# Mutating an antibody Fv against a viral helix-turn-helix protein

Our target was a putative DNA-binding, helix-turn-helix domain-containing protein from a viral metagenome.

Here is the target, whose residues carry no prefix: MESKRNNLEINADILRVAQGGALKTHIVYGANLNFEVVKGYLERLIGSGLLRHDPPRYYATEKGVMYLTRFNSLVRCM

And the starting Fv, with heavy (H:) and light (L:) chains each numbered sequentially: VH: QVQLQESGAEVMKPGASVKISCKATGYIFRLSGMEWVKQRPGHGLEWIGEIDPYDNEAYYNEKFKGKATFTADTSSNTAYMQLSSLTSEDSAVYYCARGDKALAYWGQGTTLTVSS VL: DIELTQSPATLSVTPGDSVSLSCRASQSVEKNLHWYQQKSHESPRLLIKYATTLESGIPSRFSGSGSGTDFTLSINSVETEDFGMYFCQQRFRTPFTFGGGTKLEIK

Predicted starting complex, target first:
Amino acid sequence: MESKRNNLEINADILRVAQGGALKTHIVYGANLNFEVVKGYLERLIGSGLLRHDPPRYYATEKGVMYLTRFNSLVRCM
Amino acid sequence: QVQLQESGAEVMKPGASVKISCKATGYIFRLSGMEWVKQRPGHGLEWIGEIDPYDNEAYYNEKFKGKATFTADTSSNTAYMQLSSLTSEDSAVYYCARGDKALAYWGQGTTLTVSS
Amino acid sequence: DIELTQSPATLSVTPGDSVSLSCRASQSVEKNLHWYQQKSHESPRLLIKYATTLESGIPSRFSGSGSGTDFTLSINSVETEDFGMYFCQQRFRTPFTFGGGTKLEIK
Repeated sequence: MESKRNNLEINADILRVAQGGALKTHIVYGANLNFEVVKGYLERLIGSGLLRHDPPRYYATEKGVMYLTRFNSLVRCM
Repeated sequence: QVQLQESGAEVMKPGASVKISCKATGYIFRLSGMEWVKQRPGHGLEWIGEIDPYDNEAYYNEKFKGKATFTADTSSNTAYMQLSSLTSEDSAVYYCARGDKALAYWGQGTTLTVSS
Repeated sequence: DIELTQSPATLSVTPGDSVSLSCRASQSVEKNLHWYQQKSHESPRLLIKYATTLESGIPSRFSGSGSGTDFTLSINSVETEDFGMYFCQQRFRTPFTFGGGTKLEIK
């Protein structure tokens, strides 16, 4: 039985890789995604202020790091 | 074991072009960016730009647009920087460095001398 | 472009002294500030990443502190092999600019 990540987990994986700046290639590889799928996640994370794009790199914002802290705390309680 | 080997020193005349190579070993070349840095004596370090070798997407510091052109060849694990329309201002040491979160791996430097 | 101002330009010290090198950014770079050492005729060497994290293989006498705009590289008990140039670099926003450097030299 394969388990799939939900969007909250995928967001966290992207933001974790993007701390301190990441190329799109780093995000695809590090968050276990593909180039087709990653575009939609990047657009939504940027639109919600969790990620910023300063070409050629993507960065977790302070809001994005806060998301990660809360996500990690939630996972720890489970 | 990561190693970046740059091409040898060059002496060029004003107006010419030069292509500096950076051969990468010890890691999967297409999964990491390559950055280029200029150092003139007494002028410190200047970031020229970065290329992602996976899709050959390059980004340049505005100061070097039109001067520098980056390419990457994944079949030979080699990144290239071409400098065009050389002037004495281009005389410097040029480094390639691996474009991770910080620059932990540097080439040995390529000295370029442009003399009239 | 984000400017990085390093001070002092030159530090003359005796081995065994403890020193601090300053890097000030023209706007916040959060913790995305890195320190490099460069000895004569050598490539730069990464010392500290993300303002405070010591790079593997770097002696523990090196440490970094700061966040935002004000950053410090400290060397506790300078050794003779520590003399050379020290540069800071921000990687918060392109272009990834460097400071002008601090020369650490023997008194």

Every structure and outcome here was computed, not measured.

## H:Asp52 to Glu

With H:Asp52 changed to Glu, predicted binding appeared enhanced. The aspartate had rested against Leu23 and hydrogen-bonded to Thr25. Glutamate kept both contacts and added a hydrogen bond to the Thr25 backbone. The charge was the same, so the benefit probably came from one extra carbon of reach. This variant became the parent.

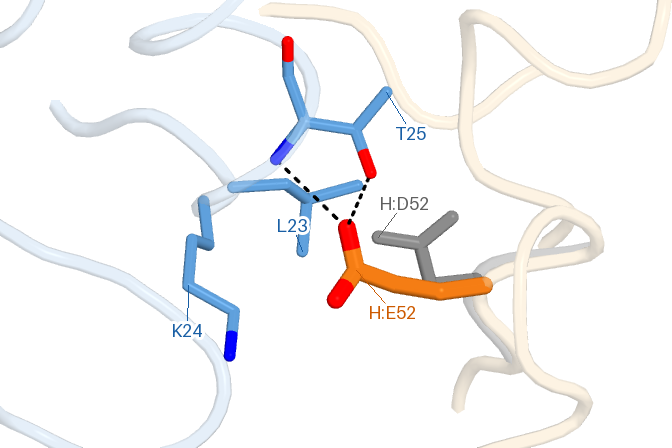
H:Asp52 to Glu, with the old side chain in gray, the new one in orange and target Leu23, Lys24 and Thr25 in blue. Here and below, any dashes link polar atoms that lie close in one sampled model; only those that persist from model to model count as bonds in the text.

## H:Tyr54 to Phe

If tested, H:Tyr54 to Phe was expected to come out about level with the parent. Either ring lay against Phe35, which suggests that the aromatic surface did the work and the hydroxyl added little. The tyrosine stayed.

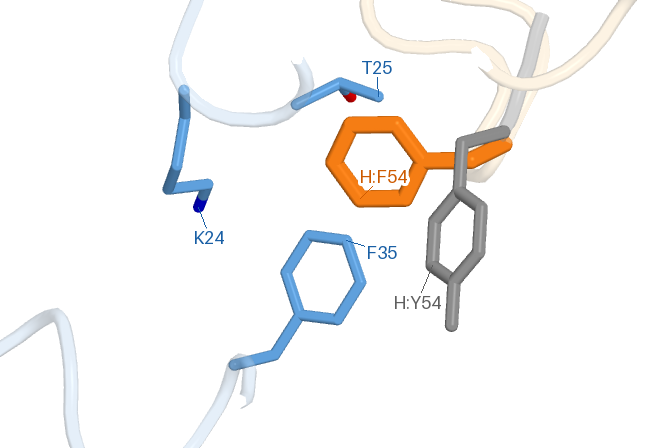
H:Tyr54 to Phe, beside target Lys24, Thr25 and Phe35.

## H:Lys101 to Ser

The short version for H:Lys101 to Ser: much worse predicted binding. Lysine had hydrogen-bonded to the backbone of Val17 and Gln19, whereas serine only grazed Gly20. The bond from L:Asn32 to the Gly20 backbone disappeared too. An amine on a long, flexible arm suits backbone oxygens, and serine was presumably too short to substitute. The lysine stayed.

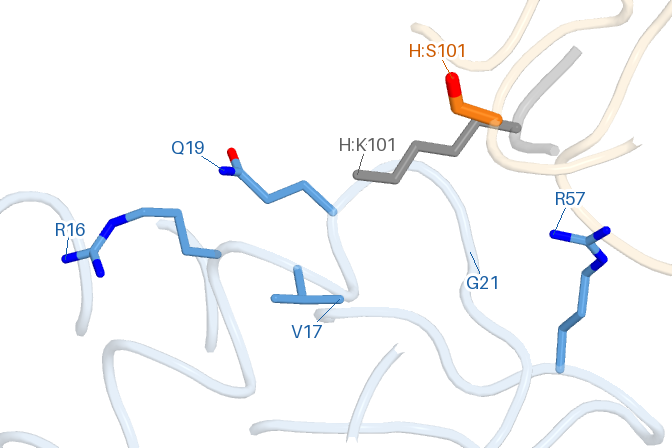
H:Lys101 to Ser, with target Val17, Gln19 and Gly21 among the residues shown.

## H:Asp100 to Asn and L:Tyr50 to Ala

After H:Asp100 to Asn and L:Tyr50 to Ala, the binder showed a loss in computed affinity relative to the parent. H:Asn100 kept its backbone hydrogen bond to Arg57 and gained a bond to His26, but L:Ala50 gave up the tyrosine's contact with Gly20. Hydrogen bonds from H:Gly99 to Arg57 and from L:Asn32 to Gly20 also went. Removing the ring may have left that target loop less supported, though we cannot separate the two mutations. Neither was kept.

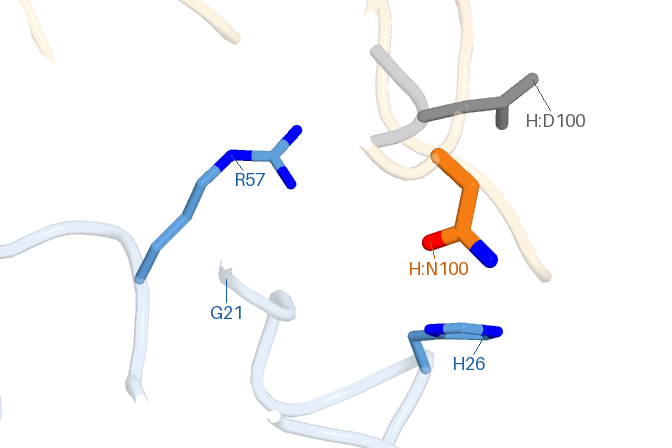
H:Asp100 to Asn, with target Gly21, His26 and Arg57.

## H:Leu31 to Asp and H:Tyr54 to Asp

In the presence of H:Leu31 to Asp and H:Tyr54 to Asp, modelled binding appeared diminished. Leucine had leaned on Tyr29, and tyrosine on Phe35. Now H:Asp31 made just a backbone hydrogen bond to His26, H:Asp54 found no stable partner, and H:Glu52 lost its bond to the Thr25 backbone. Small, charged groups were probably poor company for these target aromatics, although either mutation could have caused the loss. Both were dropped.

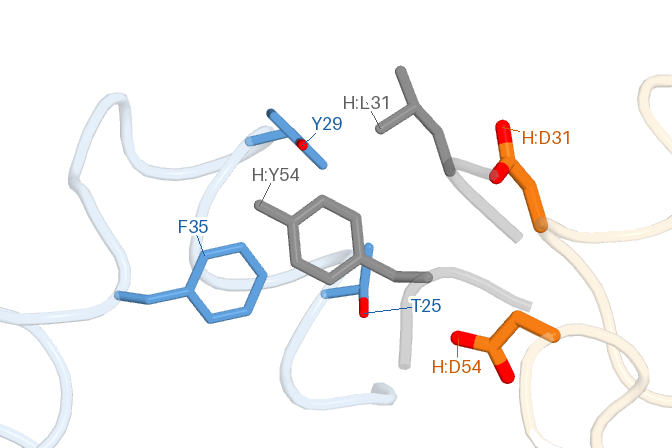
H:Leu31 to Asp and H:Tyr54 to Asp, with target Thr25, Tyr29 and Phe35.

## L:Thr94 to Tyr

Put to a test, L:Thr94 to Tyr was expected to fall behind the parent. Threonine had bonded through its backbone to Asp54 and also hydrogen-bonded to the Pro55 backbone. Tyrosine traded these for packing against Pro56 and Arg57. Elsewhere, L:Tyr50 picked up Gln19, while the heavy chain lost some contacts with Leu23, Thr25 and Pro55. The bulky ring may have shifted the whole fit. The threonine stayed.

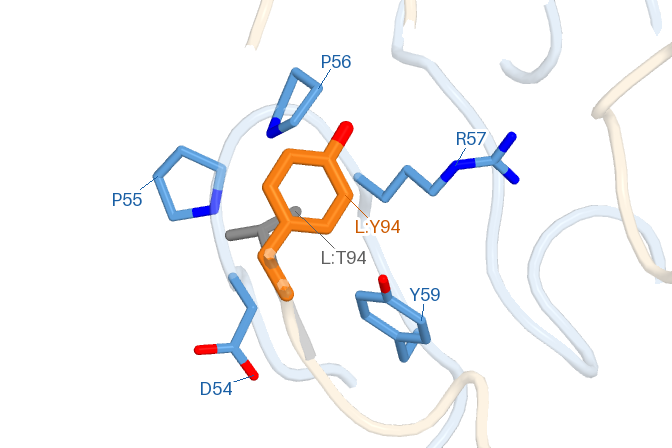
L:Thr94 to Tyr, with target Asp54, Pro55, Pro56 and Arg57.

## L:Arg93 to Glu

The prediction for L:Arg93 to Glu, in short: likely worse binding. Arginine sat near the target's Arg52, so you might expect a charge reversal to help. But glutamate formed no salt bridge there, and it only brushed Asp54, against which arginine had packed. Lost packing, or repulsion from the acidic Asp54, may have outweighed any relief. The parent stood.

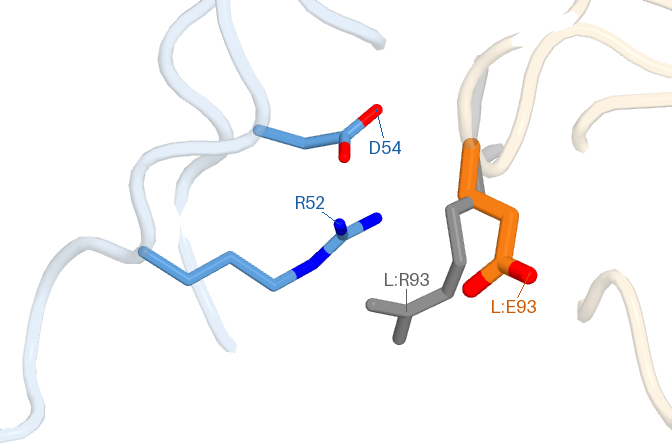
L:Arg93 to Glu, with target Arg52 and Asp54.

## H:Glu50 to Tyr

After H:Glu50 to Tyr, predicted affinity fell far below the parent's. Glutamate had touched Leu23 and formed a salt bridge with Arg57. The variant could not be placed reliably on the target, so we don't know its contacts. Plausibly, Arg57 needed that negative charge, or the ring lacked room. The glutamate stayed.

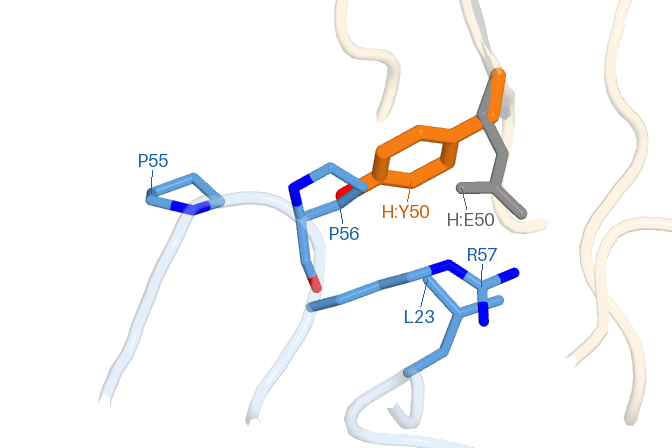
H:Glu50 to Tyr, laid onto the parent's pose, with target Leu23, Pro55, Pro56 and Arg57.

## H:Ser32 to Thr

With H:Ser32 changed to Thr, computed binding appeared essentially unaffected. Serine had only skimmed Leu23 and His26, and threonine made no lasting contact. Meanwhile, H:Glu50 shifted its packing from Leu23 to Pro56. This position seemed to contribute little with either residue, and serine was retained.

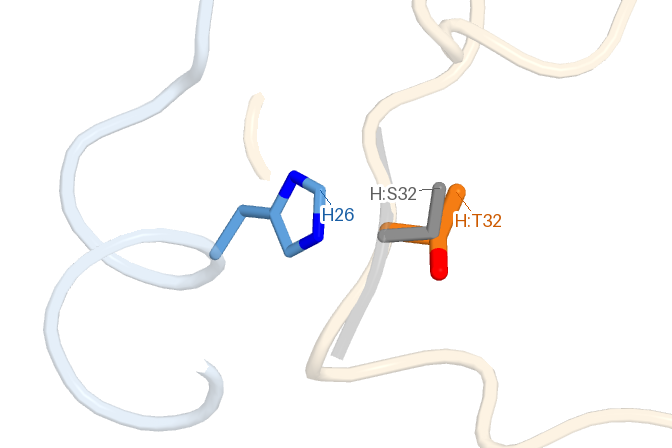
H:Ser32 to Thr, near target His26.

## L:Arg91 to His

If tested, L:Arg91 to His was expected to trail the parent. Histidine removed a positive charge from beside Arg57 and kept the backbone hydrogen bond to the target's Tyr59. That sounds favorable, so the contacts did not explain the loss. The arginine stayed.

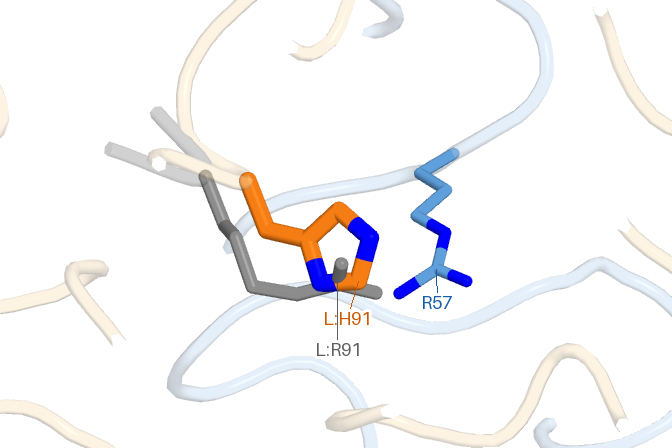
L:Arg91 to His, beside target Arg57.

## H:Tyr59 to His

The short version for H:Tyr59 to His: likely no change in predicted binding. Both rings sat against Pro55 and Pro56, and prolines pair well with flat aromatic faces. Histidine added a hydrogen bond to the Pro55 backbone, and H:Ser32 gained one to His26, yet these brought no clear advantage. The parent kept its tyrosine.

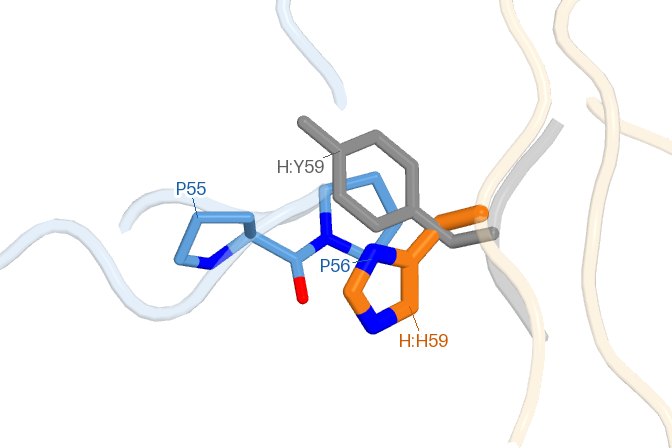
H:Tyr59 to His, with target Pro55 and Pro56.

## H:Glu52 to Ser

After H:Glu52 to Ser, the binder lost modelled affinity relative to the parent. Glutamate had touched Leu23 and bonded twice to Thr25; serine held on to neither. H:Glu50 also left Leu23, and L:Thr94 lost its bond to Pro55. Once again, reach seemed to matter here, perhaps along with the carboxylate. The glutamate stayed.

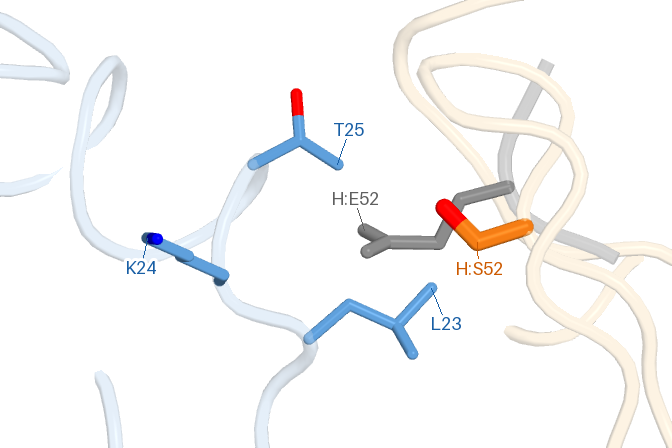
H:Glu52 to Ser, with target Leu23, Lys24 and Thr25.

## L:Phe96 to Tyr

In the presence of L:Phe96 to Tyr, predicted binding appeared stronger. Phenylalanine had simply packed against Arg57. Tyrosine preserved that and added hydrogen bonds to the target's Arg57 and Tyr59. Further off, H:Leu31 gained a backbone bond to His26 and H:Lys101 reached the Gly21 backbone, while H:Glu52 lost both bonds to Thr25 and H:Glu50 left Leu23. The new hydroxyl probably helped by finding polar partners without sacrificing the ring's contact. This variant became the parent.

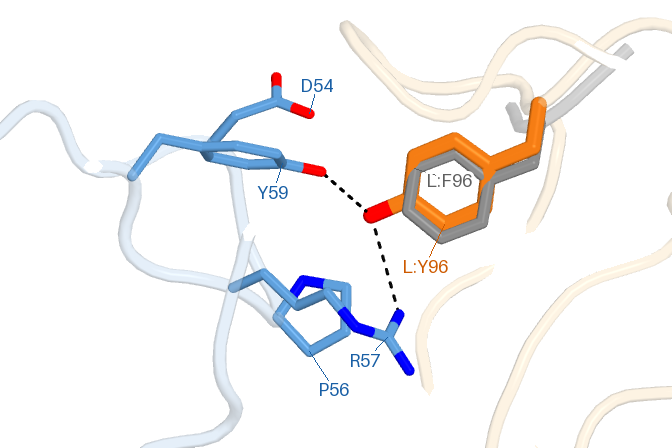
L:Phe96 to Tyr, with target Asp54, Pro56, Arg57 and Tyr59.

## L:Tyr96 to Glu

In a test, L:Tyr96 to Glu was expected to come out behind the parent. Glutamate made a salt bridge with Arg57, but surrendered the ring's packing and the bond to the target's Tyr59. Arg57 already had acidic partners in H:Glu35 and H:Glu50, so a third may have been worth less than the ring. The tyrosine stayed.

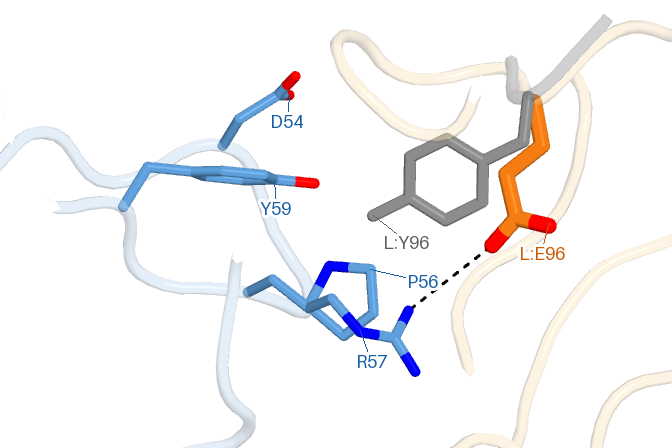
L:Tyr96 to Glu, with target Asp54, Pro56, Arg57 and Tyr59.

## H:Glu52 to Ala

In brief, for H:Glu52 to Ala: far worse computed binding. In this parent, glutamate's only steady contact was with Leu23, and alanine lost it. Three hydrogen bonds elsewhere also vanished: H:Lys101 with Gly21, L:Tyr50 with Gly20, and L:Tyr96 with Arg57. That spread suggests the longer side chain helped seat the wider interface. The mutation was dropped.

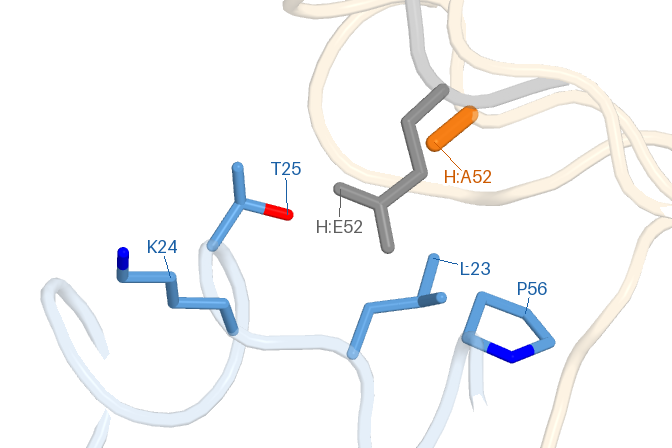
H:Glu52 to Ala, with target Leu23, Lys24, Thr25 and Pro56.

## H:Tyr59 to His, alongside L:Tyr96

After H:Tyr59 to His, now in the parent carrying L:Tyr96, the binder showed a loss in predicted affinity. Like tyrosine, histidine lay against Pro55 and Pro56, but this time it made no hydrogen bond to Pro55. Perhaps that bond had compensated for the smaller ring when the same mutation came out neutral earlier. The tyrosine stayed.

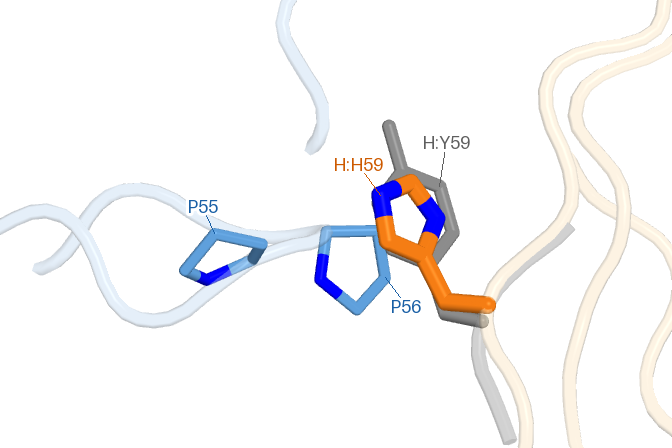
H:Tyr59 to His, beside target Pro55 and Pro56.

## H:Arg30 to Lys and L:Arg93 to Tyr

With H:Arg30 to Lys and L:Arg93 to Tyr together, modelled binding appeared enhanced. H:Lys30 only grazed Thr25, as the arginine had. L:Tyr93 replaced a positive charge near Arg52 with a ring packed against it, and L:Glu30 no longer sat close to the like-charged Glu62. Aromatic rings suit arginine's flat guanidinium group, which offers a plausible explanation, but neither mutation was tried alone, so the gain belonged to the pair. Both were carried forward.

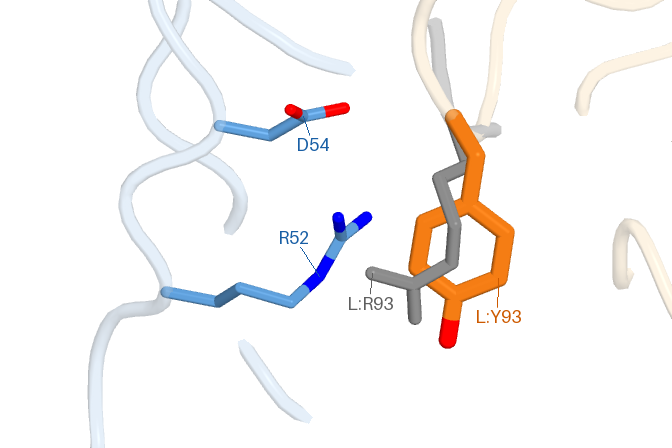
L:Arg93 to Tyr, with target Arg52 and Asp54.

## The final design: H:Arg30 to Lys, H:Asp52 to Glu, L:Arg93 to Tyr and L:Phe96 to Tyr

That variant was the best overall. It was predicted to bind far better than the starting Fv, and its interface was modelled with confidence.

Here is its sequence: VH: QVQLQESGAEVMKPGASVKISCKATGYIFKLSGMEWVKQRPGHGLEWIGEIEPYDNEAYYNEKFKGKATFTADTSSNTAYMQLSSLTSEDSAVYYCARGDKALAYWGQGTTLTVSS VL: DIELTQSPATLSVTPGDSVSLSCRASQSVEKNLHWYQQKSHESPRLLIKYATTLESGIPSRFSGSGSGTDFTLSINSVETEDFGMYFCQQRFYTPYTFGGGTKLEIK

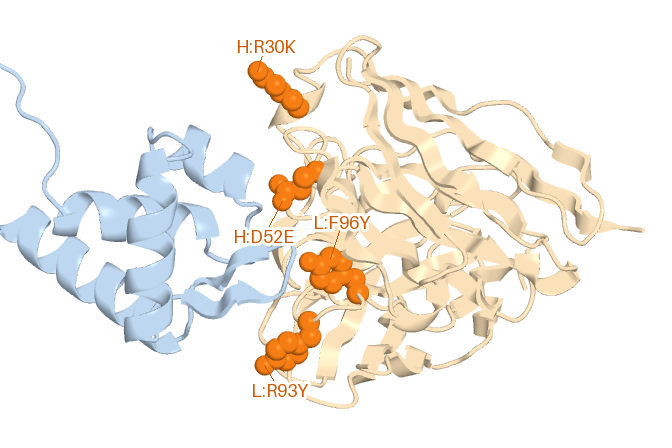
The whole final complex, with the target in pale blue, the binder in pale orange and the side chains that differ from the start as orange spheres.

So what did this target want from a binder? Around Arg57, the predictions favored a mixed setting: salt bridges from H:Glu35 and H:Glu50, backbone hydrogen bonds from H:Gly99 and H:Asp100, and a hydroxyl-bearing ring at L:Tyr96. They also favored long polar side chains, with H:Glu52 reaching Leu23 and Thr25, and H:Lys101 reaching the backbone of Val17, Gln19 and Gly21.

Around those, the favored design placed rings and nonpolar surfaces: H:Leu31 against Tyr29, H:Tyr54 or a phenylalanine against Phe35, H:Tyr59 against the two prolines, L:Tyr50 against Gly20, and L:Tyr93 against Arg52. Support for the choices at H:Leu31, L:Tyr50 and L:Tyr93 came only from paired mutations.

As for what to avoid, the largest predicted losses came from shortening H:Lys101 to Ser, cutting H:Glu52 to Ala, and replacing H:Glu50 with Tyr. The predictions also disfavored a bulky ring in place of L:Thr94. And charge alone was a poor guide: glutamate in place of L:Arg93 or L:Tyr96, and histidine in place of L:Arg91, all looked sensible beside the target's arginines, yet each lowered predicted binding.